User: The target is 4-carboxymuconolactone decarboxylase: MDEKQRYDAGMQVRRAVLGDAHVDRSLEKLNDFNGEFQEMITRHAWGDIWTRPGLPRHTRSLITIAMLIGMNRNDELKLHLRAAANNGVTRDEIKEVLMQSAIYCGIPAANATFHMAESVWDELGVESRQQ

The starting design is a 94-residue minibinder: NEEVDEFRKIYKSFKKEYKKLMKKYNKMEDKGEEREKLAEKILDMVEDQKDEVLDLKSELKELGDISEEEKEELFEMAEILDFQINILKRLLAQ

Here is the predicted structure of the unmutated complex.
Amino acid sequence: MDEKQRYDAGMQVRRAVLGDAHVDRSLEKLNDFNGEFQEMITRHAWGDIWTRPGLPRHTRSLITIAMLIGMNRNDELKLHLRAAANNGVTRDEIKEVLMQSAIYCGIPAANATFHMAESVWDELGVESRQQ
Amino acid sequence: NEEVDEFRKIYKSFKKEYKKLMKKYNKMEDKGEEREKLAEKILDMVEDQKDEVLDLKSELKELGDISEEEKEELFEMAEILDFQINILKRLLAQ
């Protein structure tokens, strides 16, 4: 797979995970300072890592959310909480990640993320998967 | 920008209606034709709203009549609408 093919495959996954509107917003912000870095992200994060067959996209979304809680990256965390449904992740599964994160990331971070997730679900109209 | 101010009011009304209709959809126990038709109606409404915000952004950008803050705001609206569209499409595919 050449560099163009990897970029194109990466962009396809990036759009499937984060949505076209988010990706288009990011592409409009490209400039000579950030362009190579953004290309690297598309090629390697999305084209190399998110495409690996060892874990489904659903599981990768849960892992990513957990890491973002631990790193206290709230903007990225909110994005991935919004995108969770694109990856087949349910409210119940997010709850389990938050419960786990209280132990390994700290209760204040987990509590803040519970509030953030509730706000995201409210704006998206998301309901529990058991329906 | 005065057109952005007007659209903020439209979007606020859209959010109230979206929540109302999604709450109705979520409460429907029978997953029959009526529930599916409601989801299709909501999807059409969200798609129309997304088209409107993107059309406005393009128009104001072409005229040079939009601030960076206003552009980012319209992008965020489009982003949320896109997530809502994807949720509704998955609900309809079940």

Where do they meet?

Model: The site spans helical target residues from D20 to K29, L79 to N86 and D122 to L124, plus adjoining loops. The binder's third helix supplies most contacts, with its first two helices at the edges. All structures here are modelled, so every binding effect is a prediction rather than a measurement. Each trial is compared with the parent, the best design so far.

User: The first trial combines N26R, K71P, E72L and E79Q. In the parent, N26 touches target E127, K71 has no steady partner, E72 pairs with target R25 and K29, and E79 engages target A21, H22 and R25. What is the predicted binding consequence?

Model: Decline. R26 hydrogen-bonds to the target's G125 backbone and Q79 shifts to target L79 and R82, but L72 only grazes target R25. Removing the acids beside that arginine probably hurts, as might proline within a helix.

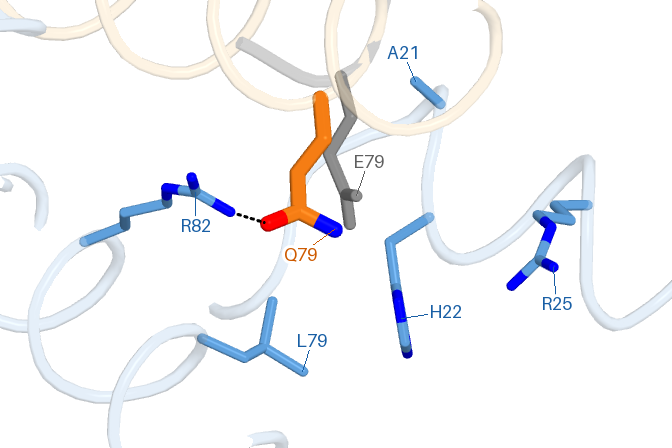
E79Q near target H22, R25 and R82, with the old side chain gray, the new one orange and target residues blue. These views use one predicted model apiece and draw its polar contacts as dashes; the text follows the consensus of the predictions, so the two can differ.

User: Next come K57G, E72R, F83Y and I87E. K57 pairs with target E28, E72 with R25 and K29, F83 nestles among target L18, L79, R82 and A83, and I87 meets A85 and L124. What happens to predicted affinity?

Model: It drops sharply, and the binder cannot be placed reliably. Charge reversal at 72 and an acid against nonpolar neighbours at 87 are plausible causes, but neither is isolated.

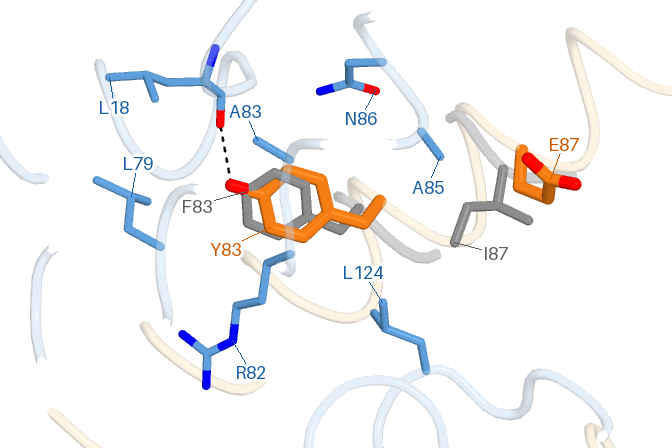
F83Y and I87E with target L18, L79, R82, A85 and L124.

User: M22 rests against target G125. Would M22R be predicted to mature affinity?

Model: No, it stays about flat. R22 adds hydrogen bonds to the target backbone at L124 and G125, but at this edge they may merely replace bonds to water.

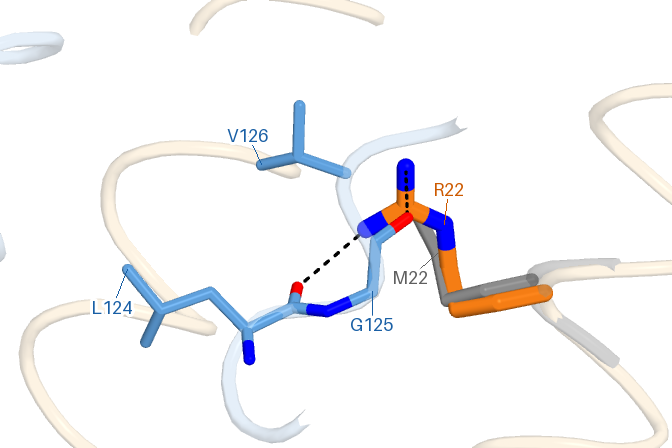
M22R beside target L124, G125 and V126.

User: Take R35M, K57L, F75L and E79D. R35 has no steady partner, K57 pairs with target E28, F75 lies against R25 and E28, and E79 engages A21, H22 and R25. Is this variant predicted to outperform the parent?

Model: No, it underperforms badly. L57 and L75 both lose target E28, while D79 keeps H22 and R25 but loses A21. Weaker coverage of this target helix may explain it, though the substitutions cannot be separated.

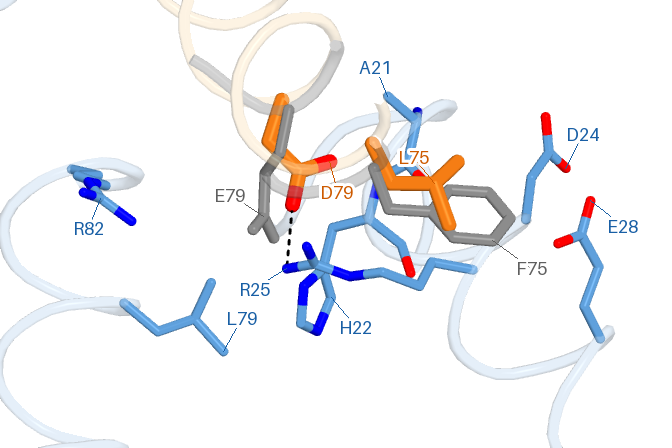
E79D and F75L near target A21, H22, R25 and E28.

User: Now Y18I, E72K, E79A and R90K. Y18 hydrogen-bonds to the target's L124 backbone, E72 and E79 both pair with R25, and R90 holds A85 and N86. What is the predicted effect, briefly?

Model: A steep decline. I18 loses its hydrogen bond, K72 and A79 lose their salt bridges, and K90 bonds to the target's N86 backbone instead of A85. Leaving target R25 without those acids is a likely contributor.

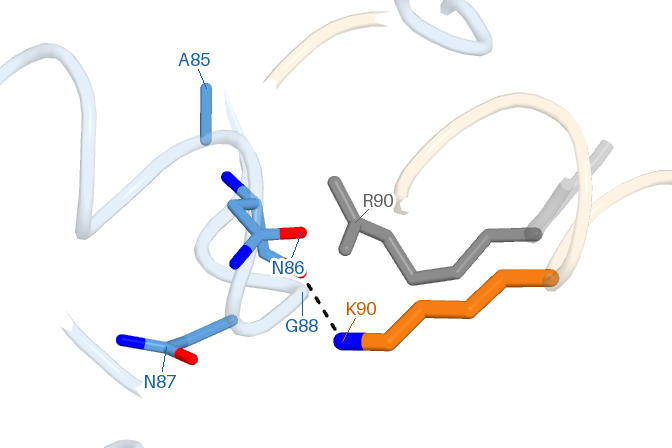
R90K beside target A85, N86, N87 and G88.

User: Consider M22E, K31R, A78Y and D82F. M22 touches target G125, K31 has no steady partner, A78 grazes A21, and D82 hydrogen-bonds to the backbone of D20 and A21. What do these do to modelled affinity?

Model: They lower it greatly, leaving no dependable binding arrangement. Aspartate suits the exposed backbone NH groups at the start of a helix, and phenylalanine cannot replace those bonds. The new rings might also crowd target A21, but both explanations are inferences.

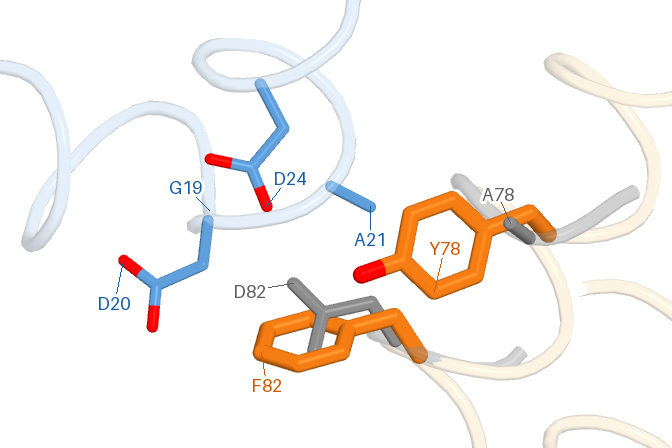
D82F and A78Y near target G19, D20, A21 and D24.

User: K19 forms a salt bridge with target D122. Would K19R count as affinity-maturing?

Model: No, predicted affinity holds steady. R19 makes the same bridge, so either positive side chain seems to serve.

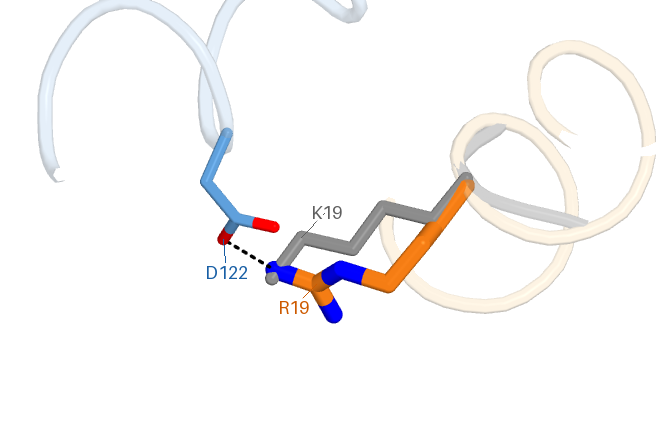
K19R opposite target D122.

User: E76 forms a salt bridge with target R82. Is E76R expected to bind better than the parent?

Model: No, it is expected to bind worse. R76 finds no lasting partner. The likely cost is the lost attraction, perhaps compounded by facing a like charge.

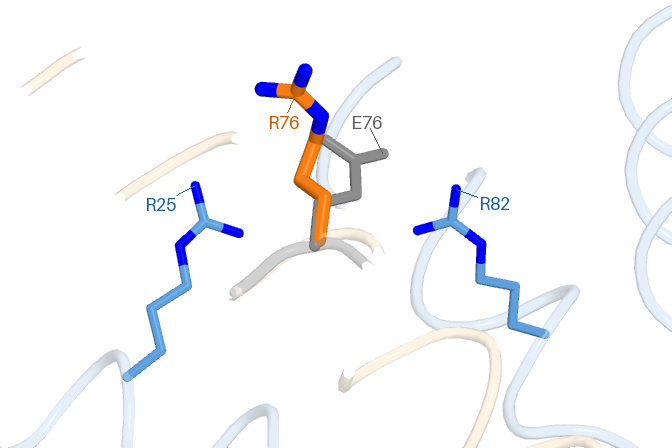
E76R near target R25 and R82.

User: E76W replaces that same partner of target R82 with an aromatic ring. Your prediction?

Model: Decline. W76 lies against target R82 and E123, while binder M22 and I80 lose their contacts with target G125 and R82, respectively. Added bulk apparently cannot substitute for negative charge here.

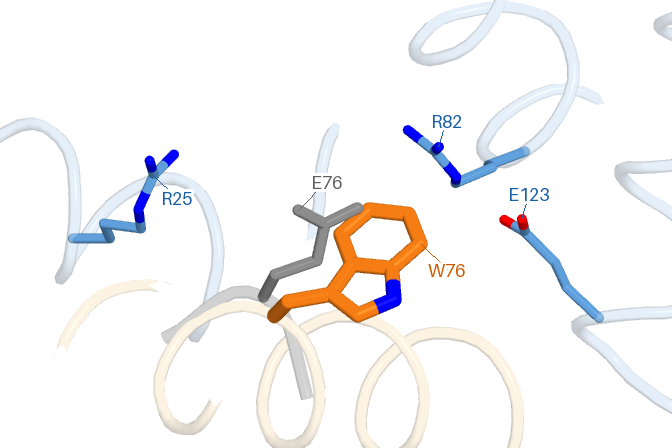
E76W with target R25, R82 and E123.

User: Next are N26S, E72K, A78E and F83P. N26 touches target E127, E72 pairs with R25 and K29, A78 grazes A21, and F83 sits among target L18, L79, R82 and A83. How does predicted affinity respond?

Model: It falls steeply, and no reliable complex emerges. Proline could distort the binder's main contact helix, and K72 would bring positive charge to a basic patch. Neither effect is tested alone.

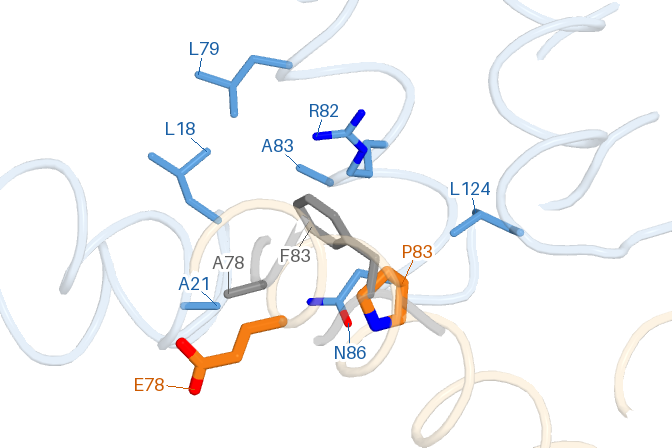
F83P and A78E near target L18, A21, L79 and R82.

User: What about N26Q, K57R, F75Y and A78S? N26 touches target E127, K57 pairs with E28, F75 lies against R25 and E28, and A78 grazes A21. Do they mature affinity in the model?

Model: No, it is essentially unchanged. R57 keeps the bridge, Y75 adds a hydrogen bond to target E28, and Q26 and S78 make only glancing contact. These conservative substitutions may each matter little, or their effects may cancel.

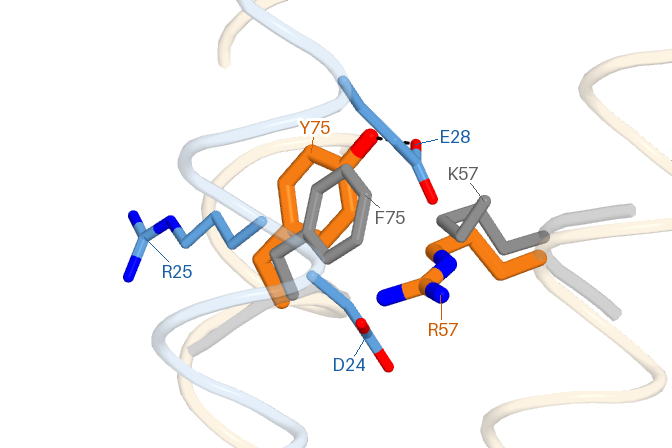
F75Y and K57R with target D24, R25 and E28.

User: F75W alone enlarges the ring lying against target R25 and E28. Is it predicted to outperform the parent?

Model: Yes, and it becomes the new parent. W75 extends across target A21, D24, R25 and E28, and hydrogen-bonds to E28. Binder E76 gains a bridge to target R25, though binder R90 loses contact with target N86. The indole probably helps by pairing a hydrogen-bond donor with broader coverage than phenylalanine, leucine or tyrosine offers.

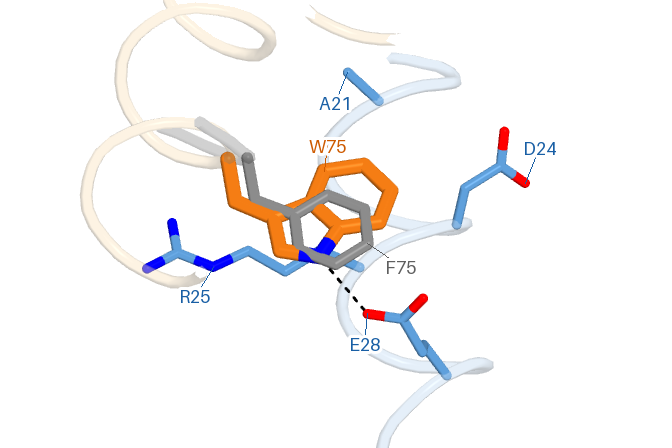
F75W against target A21, D24, R25 and E28.

User: In this parent, E76 bridges target R25 and R82. What is predicted for E76K?

Model: Decline. The bridges go, and K76 puts positive charge near target R82. Arginine, tryptophan and lysine all fall short here, which points to a need for the acid.

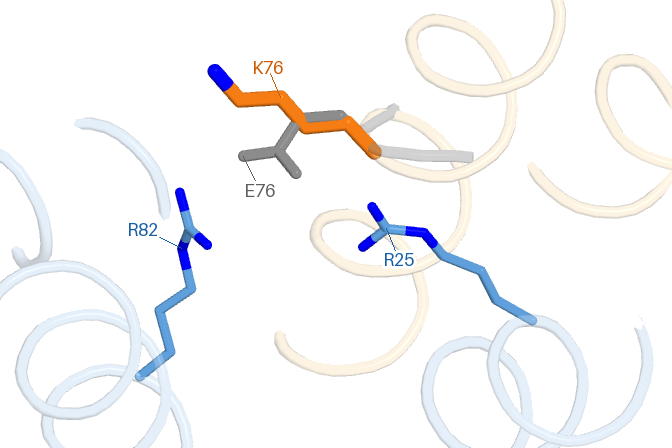
E76K near target R25 and R82.

User: Take A39L, S58D, E72D and F83A. A39 and S58 have no steady partners, E72 pairs with target R25 and K29, and F83 contacts target L18, L79, R82, A83 and L124. What do they do to predicted affinity?

Model: They raise it, and all four carry forward into the new parent. D72 holds target R25 through a salt bridge and a backbone hydrogen bond. Binder E79 gains a bridge to target R82, and binder N86 hydrogen-bonds to target N86. Yet binder A83 touches only target R82, D58 sits near the like-charged target E28, and L39 stays off the interface.

Removing the ring may let the polar groups settle closer, but the contacts do not clearly explain the gain, and no single substitution can be credited.

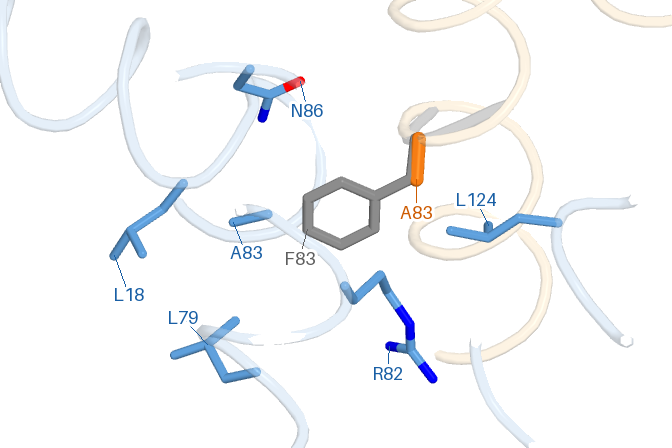
F83A with target L18, L79, R82, A83, N86 and L124.

User: Now K50R, D72N, A83E and N86Y. K50 grazes target A21, D72 pairs with R25, binder A83 touches target R82, and binder N86 hydrogen-bonds to target N86. Would this be predicted to mature affinity?

Model: No, it erodes it. N72 hydrogen-bonds to target R25 but has no charge for a bridge, and Y86 touches target N86 without the hydrogen bond. Those losses may outweigh what E83 gains with target L124 and N86. R50 remains peripheral.

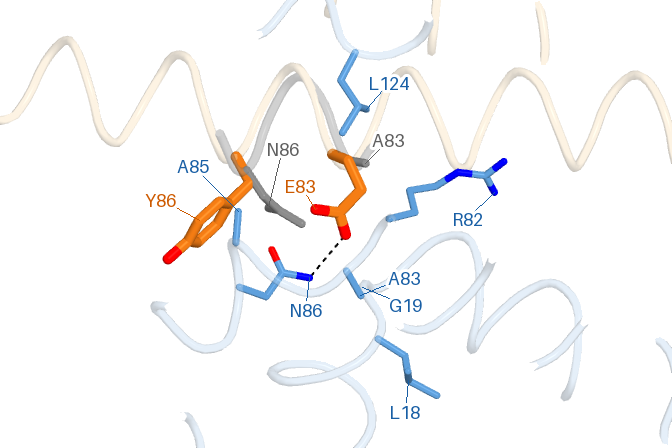
A83E and N86Y near target R82, A85, N86 and L124.

User: E79 touches target A21, hydrogen-bonds to H22, and bridges R25 and R82. Is E79W expected to outperform the parent?

Model: No, it is predicted to bind far worse. W79 lies against target H22, L79 and R82, but the bridges and hydrogen bond vanish, and binder D72 loses its backbone hydrogen bond with target R25. A ring apparently cannot replace an acid between these arginines. The variants with glutamine, aspartate or alanine here also fall behind, though each carries other substitutions.

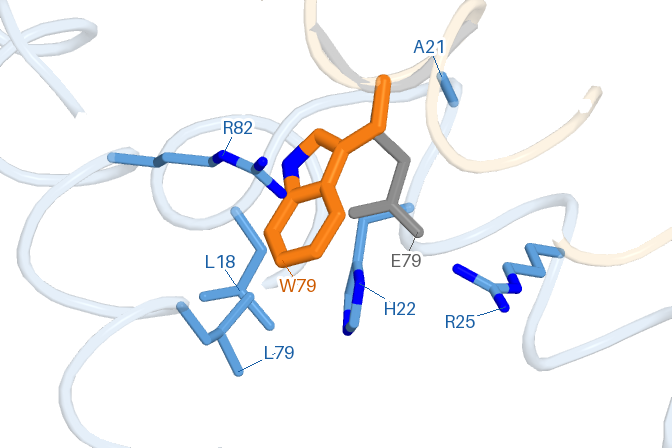
E79W among target A21, H22, R25, L79 and R82.

User: Which design is best overall?

Model: The one carrying A39L, S58D, E72D, F75W and F83A: NEEVDEFRKIYKSFKKEYKKLMKKYNKMEDKGEEREKLLEKILDMVEDQKDEVLDLKDELKELGDISEEEKDELWEMAEILDAQINILKRLLAQ

It is predicted to bind far better than the starting design, with a confidently modelled interface.

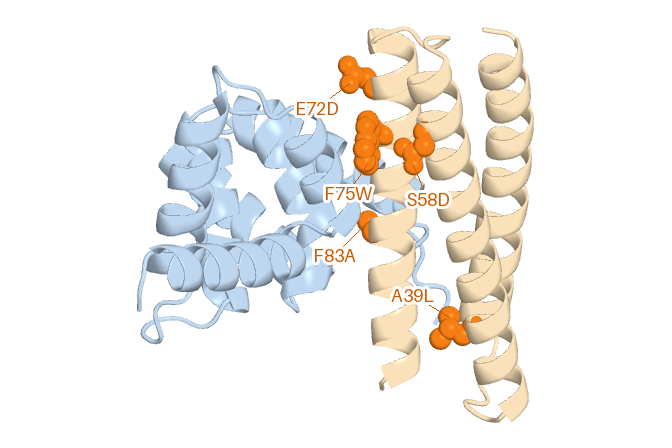
The final complex, with the target pale blue, the binder pale orange and side chains that differ from the start as orange spheres.

User: What does this target want from a binder?

Model: The predictions favor acids along the third helix, facing target R25 and R82. Glutamates at binder positions 76 and 79 have the most direct support, with combined substitutions also pointing to an acid at 72. At 75 they favor tryptophan, covering the target helix from A21 to E28.

Around that core, the best design keeps positive K57 and K61 by target E28, and K19 by D122, where arginine also serves. Binder Y18, D82, Q84 and R90 hydrogen-bond to target backbone, binder N86 meets target N86, and nonpolar I87 rests on target L124 and V126. Alanine suffices at binder position 83 in this combination. The individual worth of these contacts is less certain.

The predictions argue against positive or neutral replacements for the central acids, particularly tryptophan at 76 or 79. More tentatively, they disfavor proline in the third helix and bulky rings at binder positions 78 and 82. Extra hydrogen bonds at the edge, as with M22R, bring no evident predicted gain.